# Fitting a minibinder to a helix and two loops of CheY

The surface in question lies on CheY, a chemotaxis response regulator from Paracoccaceae. It consists of a helix, the acidic loop leading into it, and a neighbouring loop from later in the chain. The binder has 93 residues.

Target sequence: MPEDDRASDSVAFAAALTPSPDRPLRILVADDDEINRAIVTHIILERSDIQLTLVEDGRRALELAQTQRFDLLIFDLNMPHINGDRLIRHLRASQSLNSTSPMILFTAAVDASGILSGNRASALVDIVLPKPIRAASFLDAVGRLTGR

Starting binder: MSEEELSKKQEEAEKYLRKVFKKKDEFDEEKNYKFFVKLGNLKEKQKKEIRKFVKQMKKYIKEAKNDEELYKTVKFAAIAFIKRLLRKFAKEN

In silico complex, binder last:
């Protein structure tokens, strides 16, 4: 006698554990480094499941993060107007839409001397990645933080 | 500037950058800066943008030279960016 009922139940249980069909993954990236923004765009070119919002300064990033929920926020440490350190602290301390959203901090090797300020921001983010951004590290970080 | 002239300058910039990337250890910041400044009729603010671009390109080439896939990505990104920058300058002038 086949185990159709048991197999049916197993399939139904497995289907319930399978993620729902995904909507586009909404990622905000704020970085005033023009080549790094182009690198990020290039890395995700084949990821049609990602909706990327790129901005070049912290003021614009703050405006967006206060009005939209993102699945992942990525900030460069040094940006004009509002640097990444201040932006991250503001978003984490507020009742914003993104106060618990996953965050990545981009750092430059030259910015290692600013680690005291970056250390406080790095304690508030989930992953820190050095620039120039490598595809494998970036996509791995996205996968770990978003399940995609 | 006409669309034809812009496209020609963008292709000239791309050809130049492909040569720069072939010579991994021969990056000359000042020579490259002067090339892009000469390519366009740039205002002082635009020359500063070119200087920033050239400095970042120098940094990324140095950091990527031993990583073939990253090096190709940096090359693609630099070419795409300079083409966009030239279009921006054409609109500003």
């Amino acid at each position: 006698m086949p185990e159709d009922d048991r197999a049916s139940d197993s399939v139904a249980f497995a289907a319930a554990l399978t993620p729902s069909p995904d909507r586009p993954l909404r990622i905000l990236v704020a970085d005033d480094d023009e080549i790094n923004r182009a690198i990020v765009t290039h890395i995700i070119l084949e990821r049609s499941d990602i909706q990327l919002t790129l901005v070049e300064d912290g003021r614009r990033a703050l405006e967006l993060a206060q009005t939209q929920r993102f699945d992942l926020l990525i900030f460069d440490l040094n940006m004009p107007h509002i640097n990444g350190d201040r932006l991250i602290r503001h978003l984490r301390a507020s009742q914003s839409l993104n106060s618990t959203s996953p965050m990545i901090l981009f750092t430059a090797a030259v910015d290692a001397s600013g680690i005291l300020s970056g250390n406080r921001a790095s304690a508030l983010v989930d992953i820190v990645l050095p620039k120039p951004i490598r595809a494998a590290s970036f996509l791995d970080a996205v996968g770990r933080l978003t399940g995609r | 500037m006409s669309e034809e002239e812009l496209s020609k300058k963008q292709e000239e910039a791309e050809k130049y950058l492909r040569k720069v990337f072939k010579k991994k250890d021969e990056f000359d910041e000042e020579k490259n800066y002067k090339f892009f400044v000469k390519l366009g009729n740039l205002k002082e603010k635009q020359k500063k943008e070119i200087r920033k671009f050239v400095k970042q390109m120098k940094k990324y080439i140095k950091e990527a030279k031993n990583d073939e896939e990253l090096y190709k990505t940096v090359k693609f990104a630099a070419i795409a960016f300079i083409k966009r920058l030239l279009r921006k300058f054409a609109k500003e002038n």

The target's helix presents E34, I35, N36, R37, A38, I39, T41 and H42. D32 and D33 precede it, and K131, P132, I133 and R134 form the neighbouring loop. All structures and binding changes here are computed, and none has been observed experimentally.

Each step makes substitutions in the current lead, which is initially the starting binder. The model cannot place that binder on the target with confidence.

## Binder helices 3 and 4 and the loop between them

Step 1 evaluates D67R, and the result is a looser predicted binder than the current lead. The substitution turns a negative charge positive in the binder's connecting loop. Neither version has a reliable pose, so contacts cannot explain the loss.

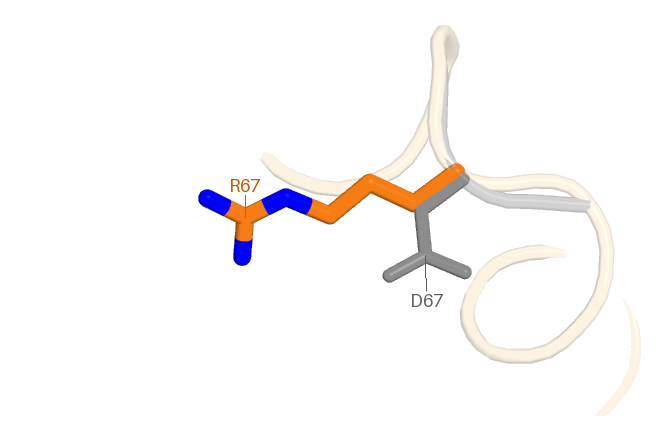
D67R, with the old binder overlaid on the new pose and no target residue near enough to draw; close-ups show old side chains in gray, new ones in orange and target residues in blue. The close-ups each come from a single predicted structure, whose polar contacts are dashed; only those that persist from model to model count as bonds in the text.

In step 2, Y60F is computed against the current lead and comes out negative for binding. This helix 3 position keeps its ring but loses the hydroxyl that can form hydrogen bonds. The placement remains uncertain.

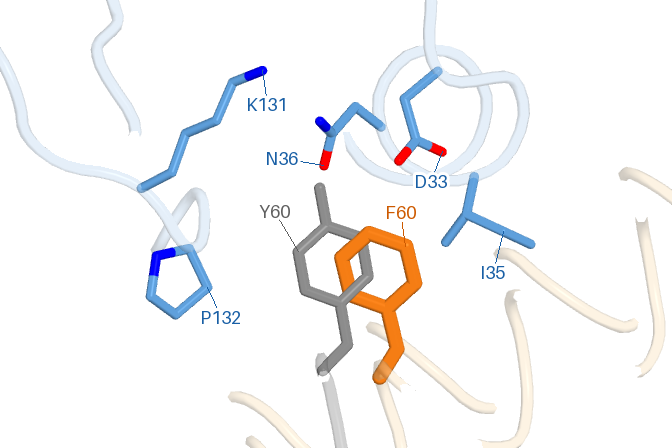
Y60F with target D33, I35, N36, K131 and P132.

The takeaway for step 3, Y60L, is that predicted binding deteriorates. Leucine removes both ring and hydroxyl. Again there are no dependable contacts, though the two results suggest that hydrophobicity alone does not serve this position.

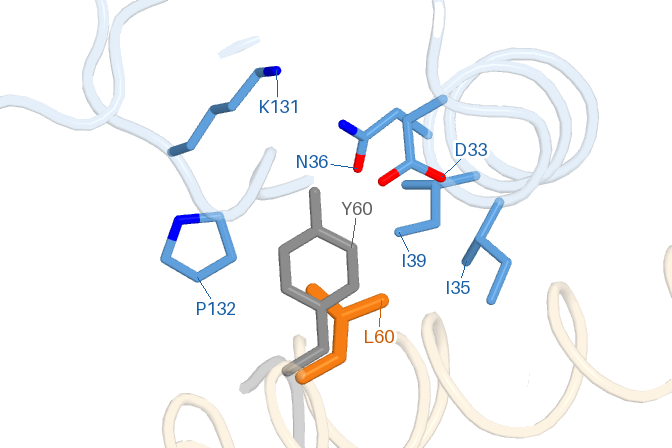
Y60L with target D33, I35, N36, I39, K131 and P132.

Step 4 combines K52E, L70I, T73P and R84I, giving a looser binder in the model. Proline tends to disrupt a helix, here helix 4, but with several substitutions and no settled pose, none can be blamed individually.

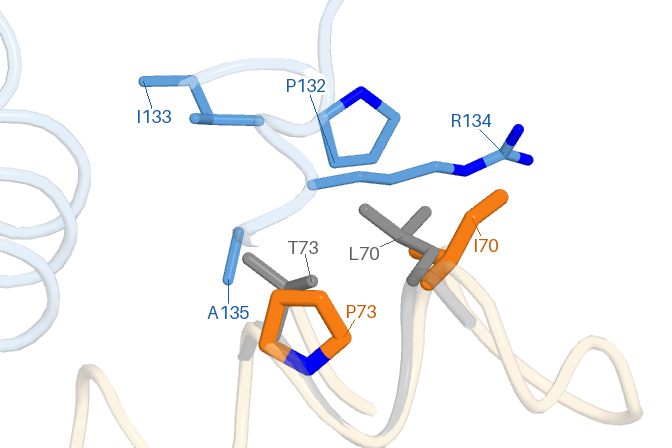
L70I and T73P with target P132, I133, R134 and A135, the old binder overlaid on the new pose.

For Q56E, step 5, the computed outcome is unfavorable. A neutral amide on helix 3 becomes a negative charge. That could be unwelcome near the target's acidic residues, although the binder's position is too uncertain to say.

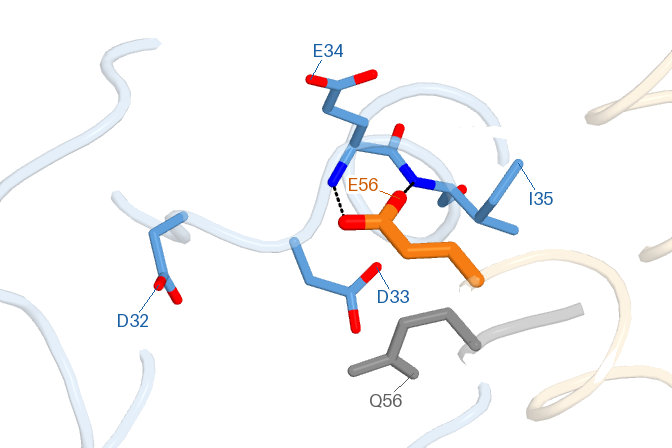
Q56E with target D32, D33, E34 and I35.

With F53W, Y60V, L70Y and F81M in step 6, predicted binding holds about steady. Hydrophobic bulk is redistributed across helices 3 and 4 without producing a trustworthy pose. Gains and losses might cancel, and the current lead stays.

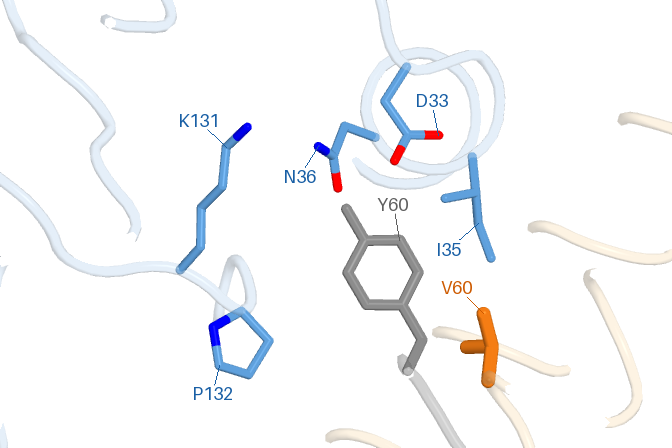
Y60V with target D33, I35, N36, K131 and P132.

Step 7 tests F53I, Y60E, L70K and F81M, and this variant is expected to bind more loosely. Two largely hydrophobic side chains become charged, which would be costly if they were buried. The model offers no firm contacts to check that against.

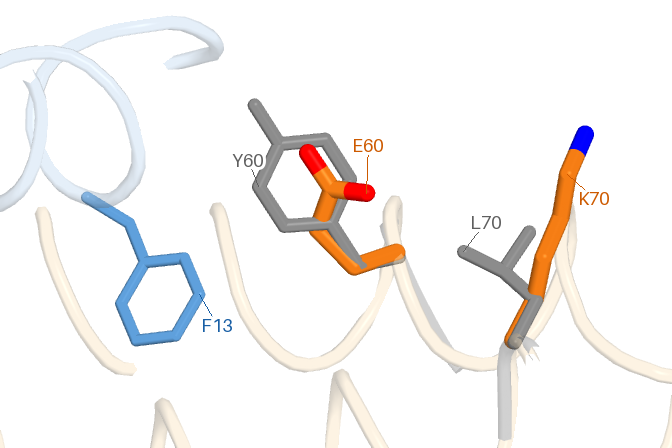
Y60E and L70K with target F13, the old binder overlaid on the new pose.

Step 8 sets K59R against the current lead, and the computed outcome is positive for binding. The substitution is carried forward, and the binder now has a confident pose. On helix 3, R59 keeps lysine's charge in a broader, flatter group, but it only grazes target A108 and V110. So light a touch does not explain the gain.

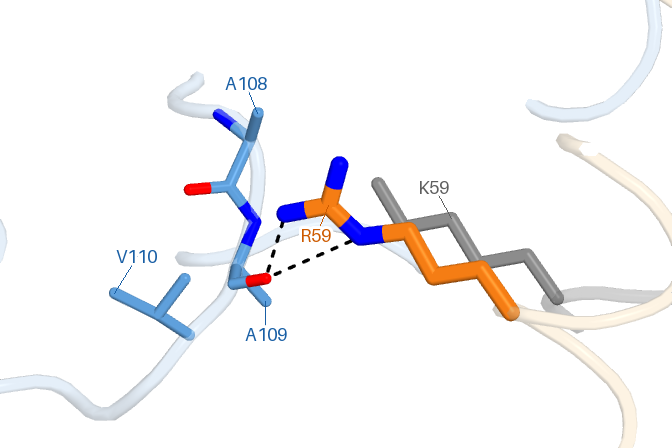
K59R with target A108, A109 and V110.

## Along the target helix and the neighbouring loop

For A77L in step 9, predicted binding deteriorates sharply. A77, on helix 4, rests against target A38, and with leucine the model can no longer place the binder reliably. Two alanines in contact let helices approach closely, so a larger side chain probably pushes them apart.

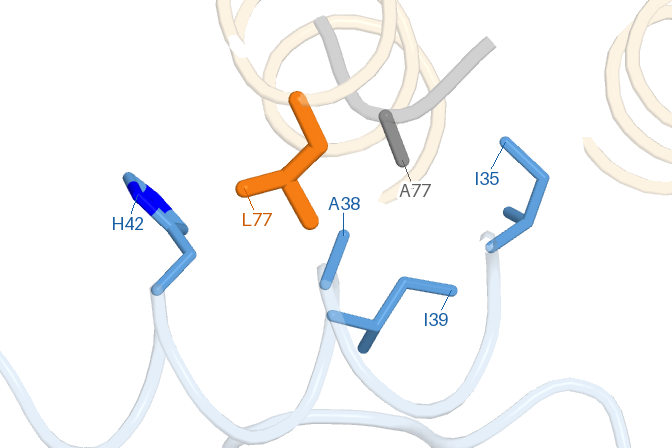
A77L with target I35, A38, I39 and H42.

Step 10 examines F81W, which yields a looser predicted binder. F81, further along helix 4, lies against target E34 and I35, whereas the tryptophan version has no dependable pose. Its double ring may be too large for the space.

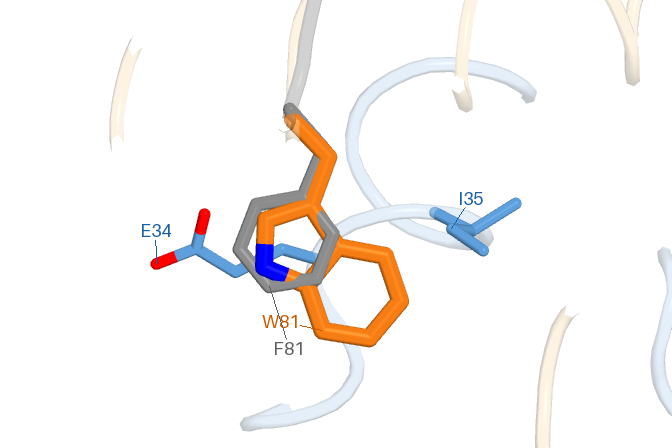
F81W with target E34 and I35, the variant overlaid on the earlier design's pose.

In step 11, Y60F, E63Q, A77P and F81M together compute as strongly negative for binding. In the current lead, Y60 hydrogen-bonds to target D33 and leans on D33, I35 and P132. Binder E63 contacts target P132 and makes a backbone hydrogen bond with R134, while binder positions 77 and 81 sit against the target helix.

The variant's placement is uncertain. The missing hydroxyl and the proline within helix 4 are both plausible causes, but this step cannot separate them from the other substitutions.

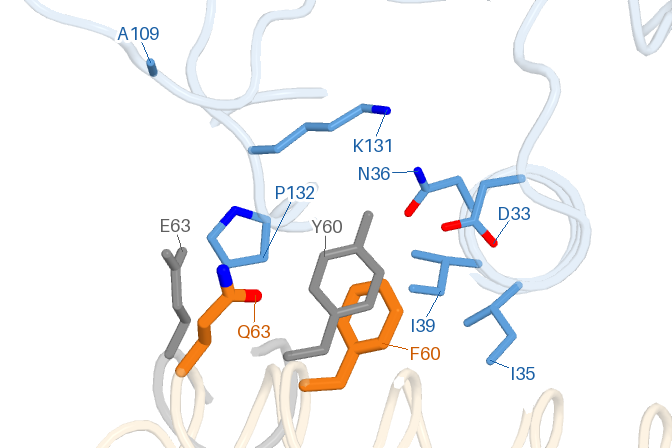
Y60F and E63Q with target D33, I35, N36, I39, A109, K131 and P132.

Step 12 brings F53L, R59N, D67K and R84M, and predicted binding falls steeply. Beforehand, binder F53 covers target I35, and binder D67 forms a salt bridge with target R134. Binder R84 pairs with target E34, though it also lies near the like-charged R37. Afterwards, no pose is reliable.

The substitutions remove the charges needed for those salt bridges and replace the arginine gained in step 8. Lysine at 67 would also face a positive partner, which fits the D67R result without isolating the cause here.

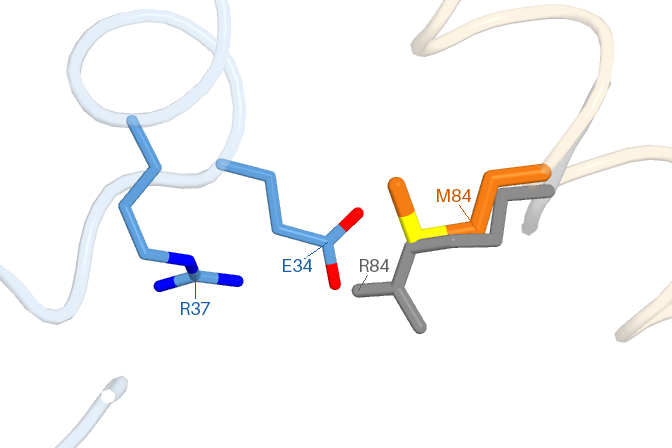
R84M with target E34 and R37.

Step 13 evaluates L70A, and the modelled binder is far looser than the current lead. L70, on helix 4, nestles against target P132 and R134, and the alanine version loses its firm placement. Alanine is probably too short to reach the proline's nonpolar ring.

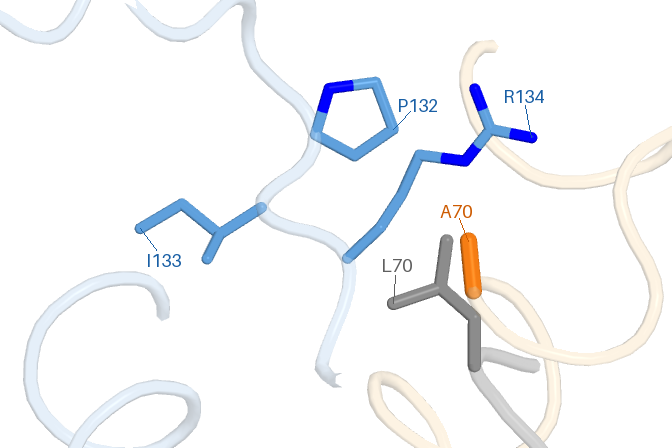
L70A with target P132, I133 and R134.

## Helix 3 at the start of the target helix

F53H, step 14, computes as essentially flat for binding, so the current lead is unchanged. Both phenylalanine and histidine lie against target I35. A smaller, more polar ring apparently covers that side chain about as well.

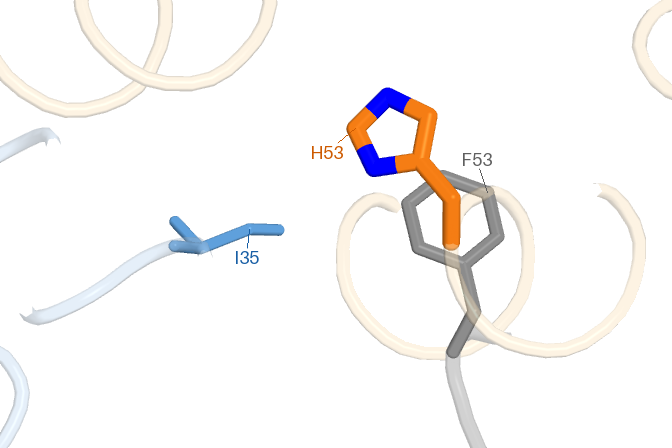
F53H with target I35.

The takeaway for step 15, Y60H, is that predicted binding improves greatly, and it joins the current lead. Histidine keeps the hydrogen bond to target D33 and the packing against D33 and I35, but gives up the contact with P132.

The surroundings shift too. Binder Q56 now packs against target D33 and E34 and hydrogen-bonds to the E34 backbone, and binder R84 is no longer close to target R37. Binder E63 loses its packing with target P132, as does L70 with target R134.

The shorter ring may let helix 3 settle closer to the acidic patch while still bonding to D33. Phenylalanine, leucine and valine cannot make that side-chain bond, and glutamate would repel the aspartate.

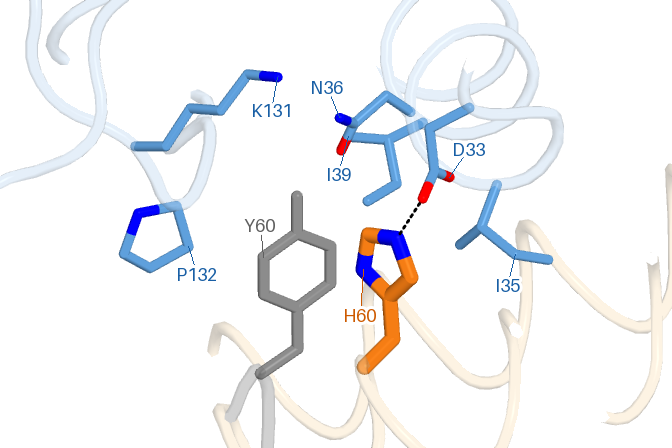
Y60H with target D33, I35, N36, I39, K131 and P132.

## Helix 4 near target H42, and helix 2

Step 16 tests F76E, A80L, F81Y and R84F, producing a tighter predicted binder that becomes the current lead. On helix 4, E76 retains the contact that F76 had with target H42, and L80 reaches H42 where alanine made no lasting contact. Y81 stays against target E34 and adds A38. R84 was by now only brushing target A38 and T41, and F84 has no stable partner.

Fuller packing along the target helix is a reasonable explanation, but the gain belongs to the substitutions as a group.

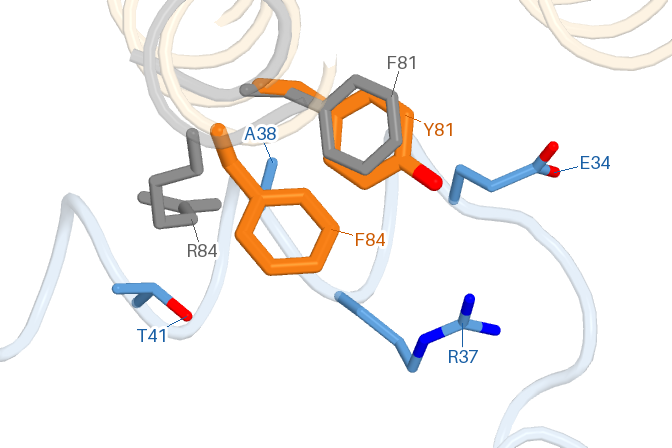
F81Y and R84F with target E34, R37, A38 and T41.

For K34N in step 17, the computed effect on binding is about neutral, and it is not kept. This binder position is on helix 2, and neither side chain touches the target consistently, so there is little interface to change.

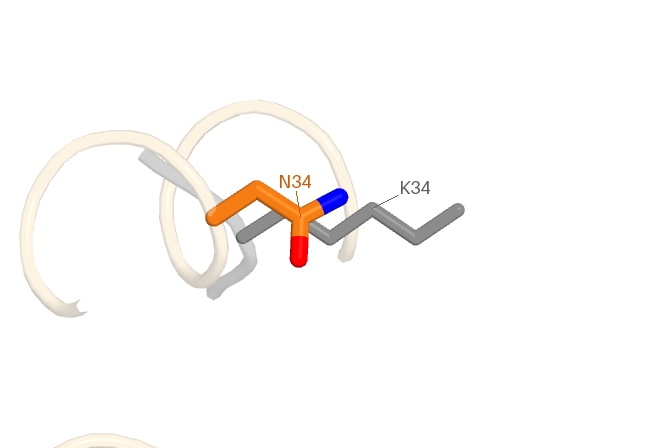
K34N, with no target residue near enough to draw.

With L80V in step 18, predicted binding deteriorates, so leucine stays. L80 packs against target H42, while valine makes no persistent contact. Valine is shorter and less suited to helices, and the lost contact suggests that reach matters here.

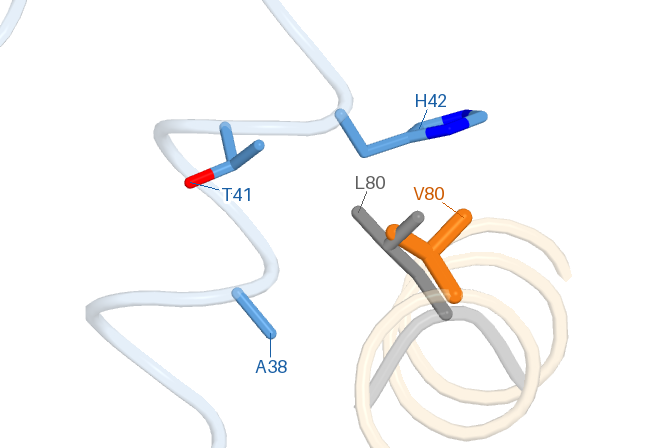
L80V with target A38, T41 and H42.

## The whole interface

The best design is the one from step 16, carrying K59R, Y60H, F76E, A80L, F81Y and R84F. It is predicted to bind far better than the starting binder, with a confidently modelled interface.

Final binder: MSEEELSKKQEEAEKYLRKVFKKKDEFDEEKNYKFFVKLGNLKEKQKKEIRKFVKQMKRHIKEAKNDEELYKTVKEAAILYIKFLLRKFAKEN

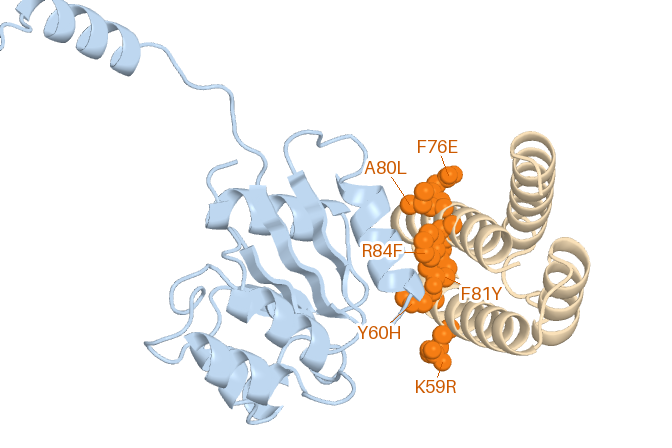
The final complex, with the target in pale blue, the binder in pale orange and side chains that differ from the start as orange spheres.

At the target's acidic patch, the predictions favor a compact hydrogen-bonding ring at binder position 60, with histidine preferred to tyrosine opposite D33. Neutral Q56 bonds to the backbone of target E34, and binder K52 forms a salt bridge with its side chain. At position 53, either phenylalanine or histidine covers target I35.

Along the target helix, the predictions favor side chains matched to the available space. Binder A77 stays small against target A38 and I39, with binder T73 also meeting I39. Leucine at 80 reaches target H42, alongside binder E76, and a single aromatic ring at 81 lies against target E34 and A38.

At the neighbouring loop, the favored design packs binder L70 and E63 against target P132 and pairs binder D67 with target R134. Arginine is preferred to lysine at binder position 59, although the contacts do not show why.

The predictions argue against a positive charge at binder position 67, a negative one at 56, and purely hydrophobic side chains at 60. They also discourage extra bulk at 77, tryptophan at 81, and shortening the leucines at 70 and 80. Proline in helix 4 appears only alongside other substitutions, but those variants fare poorly in the model, and general chemistry also advises against it.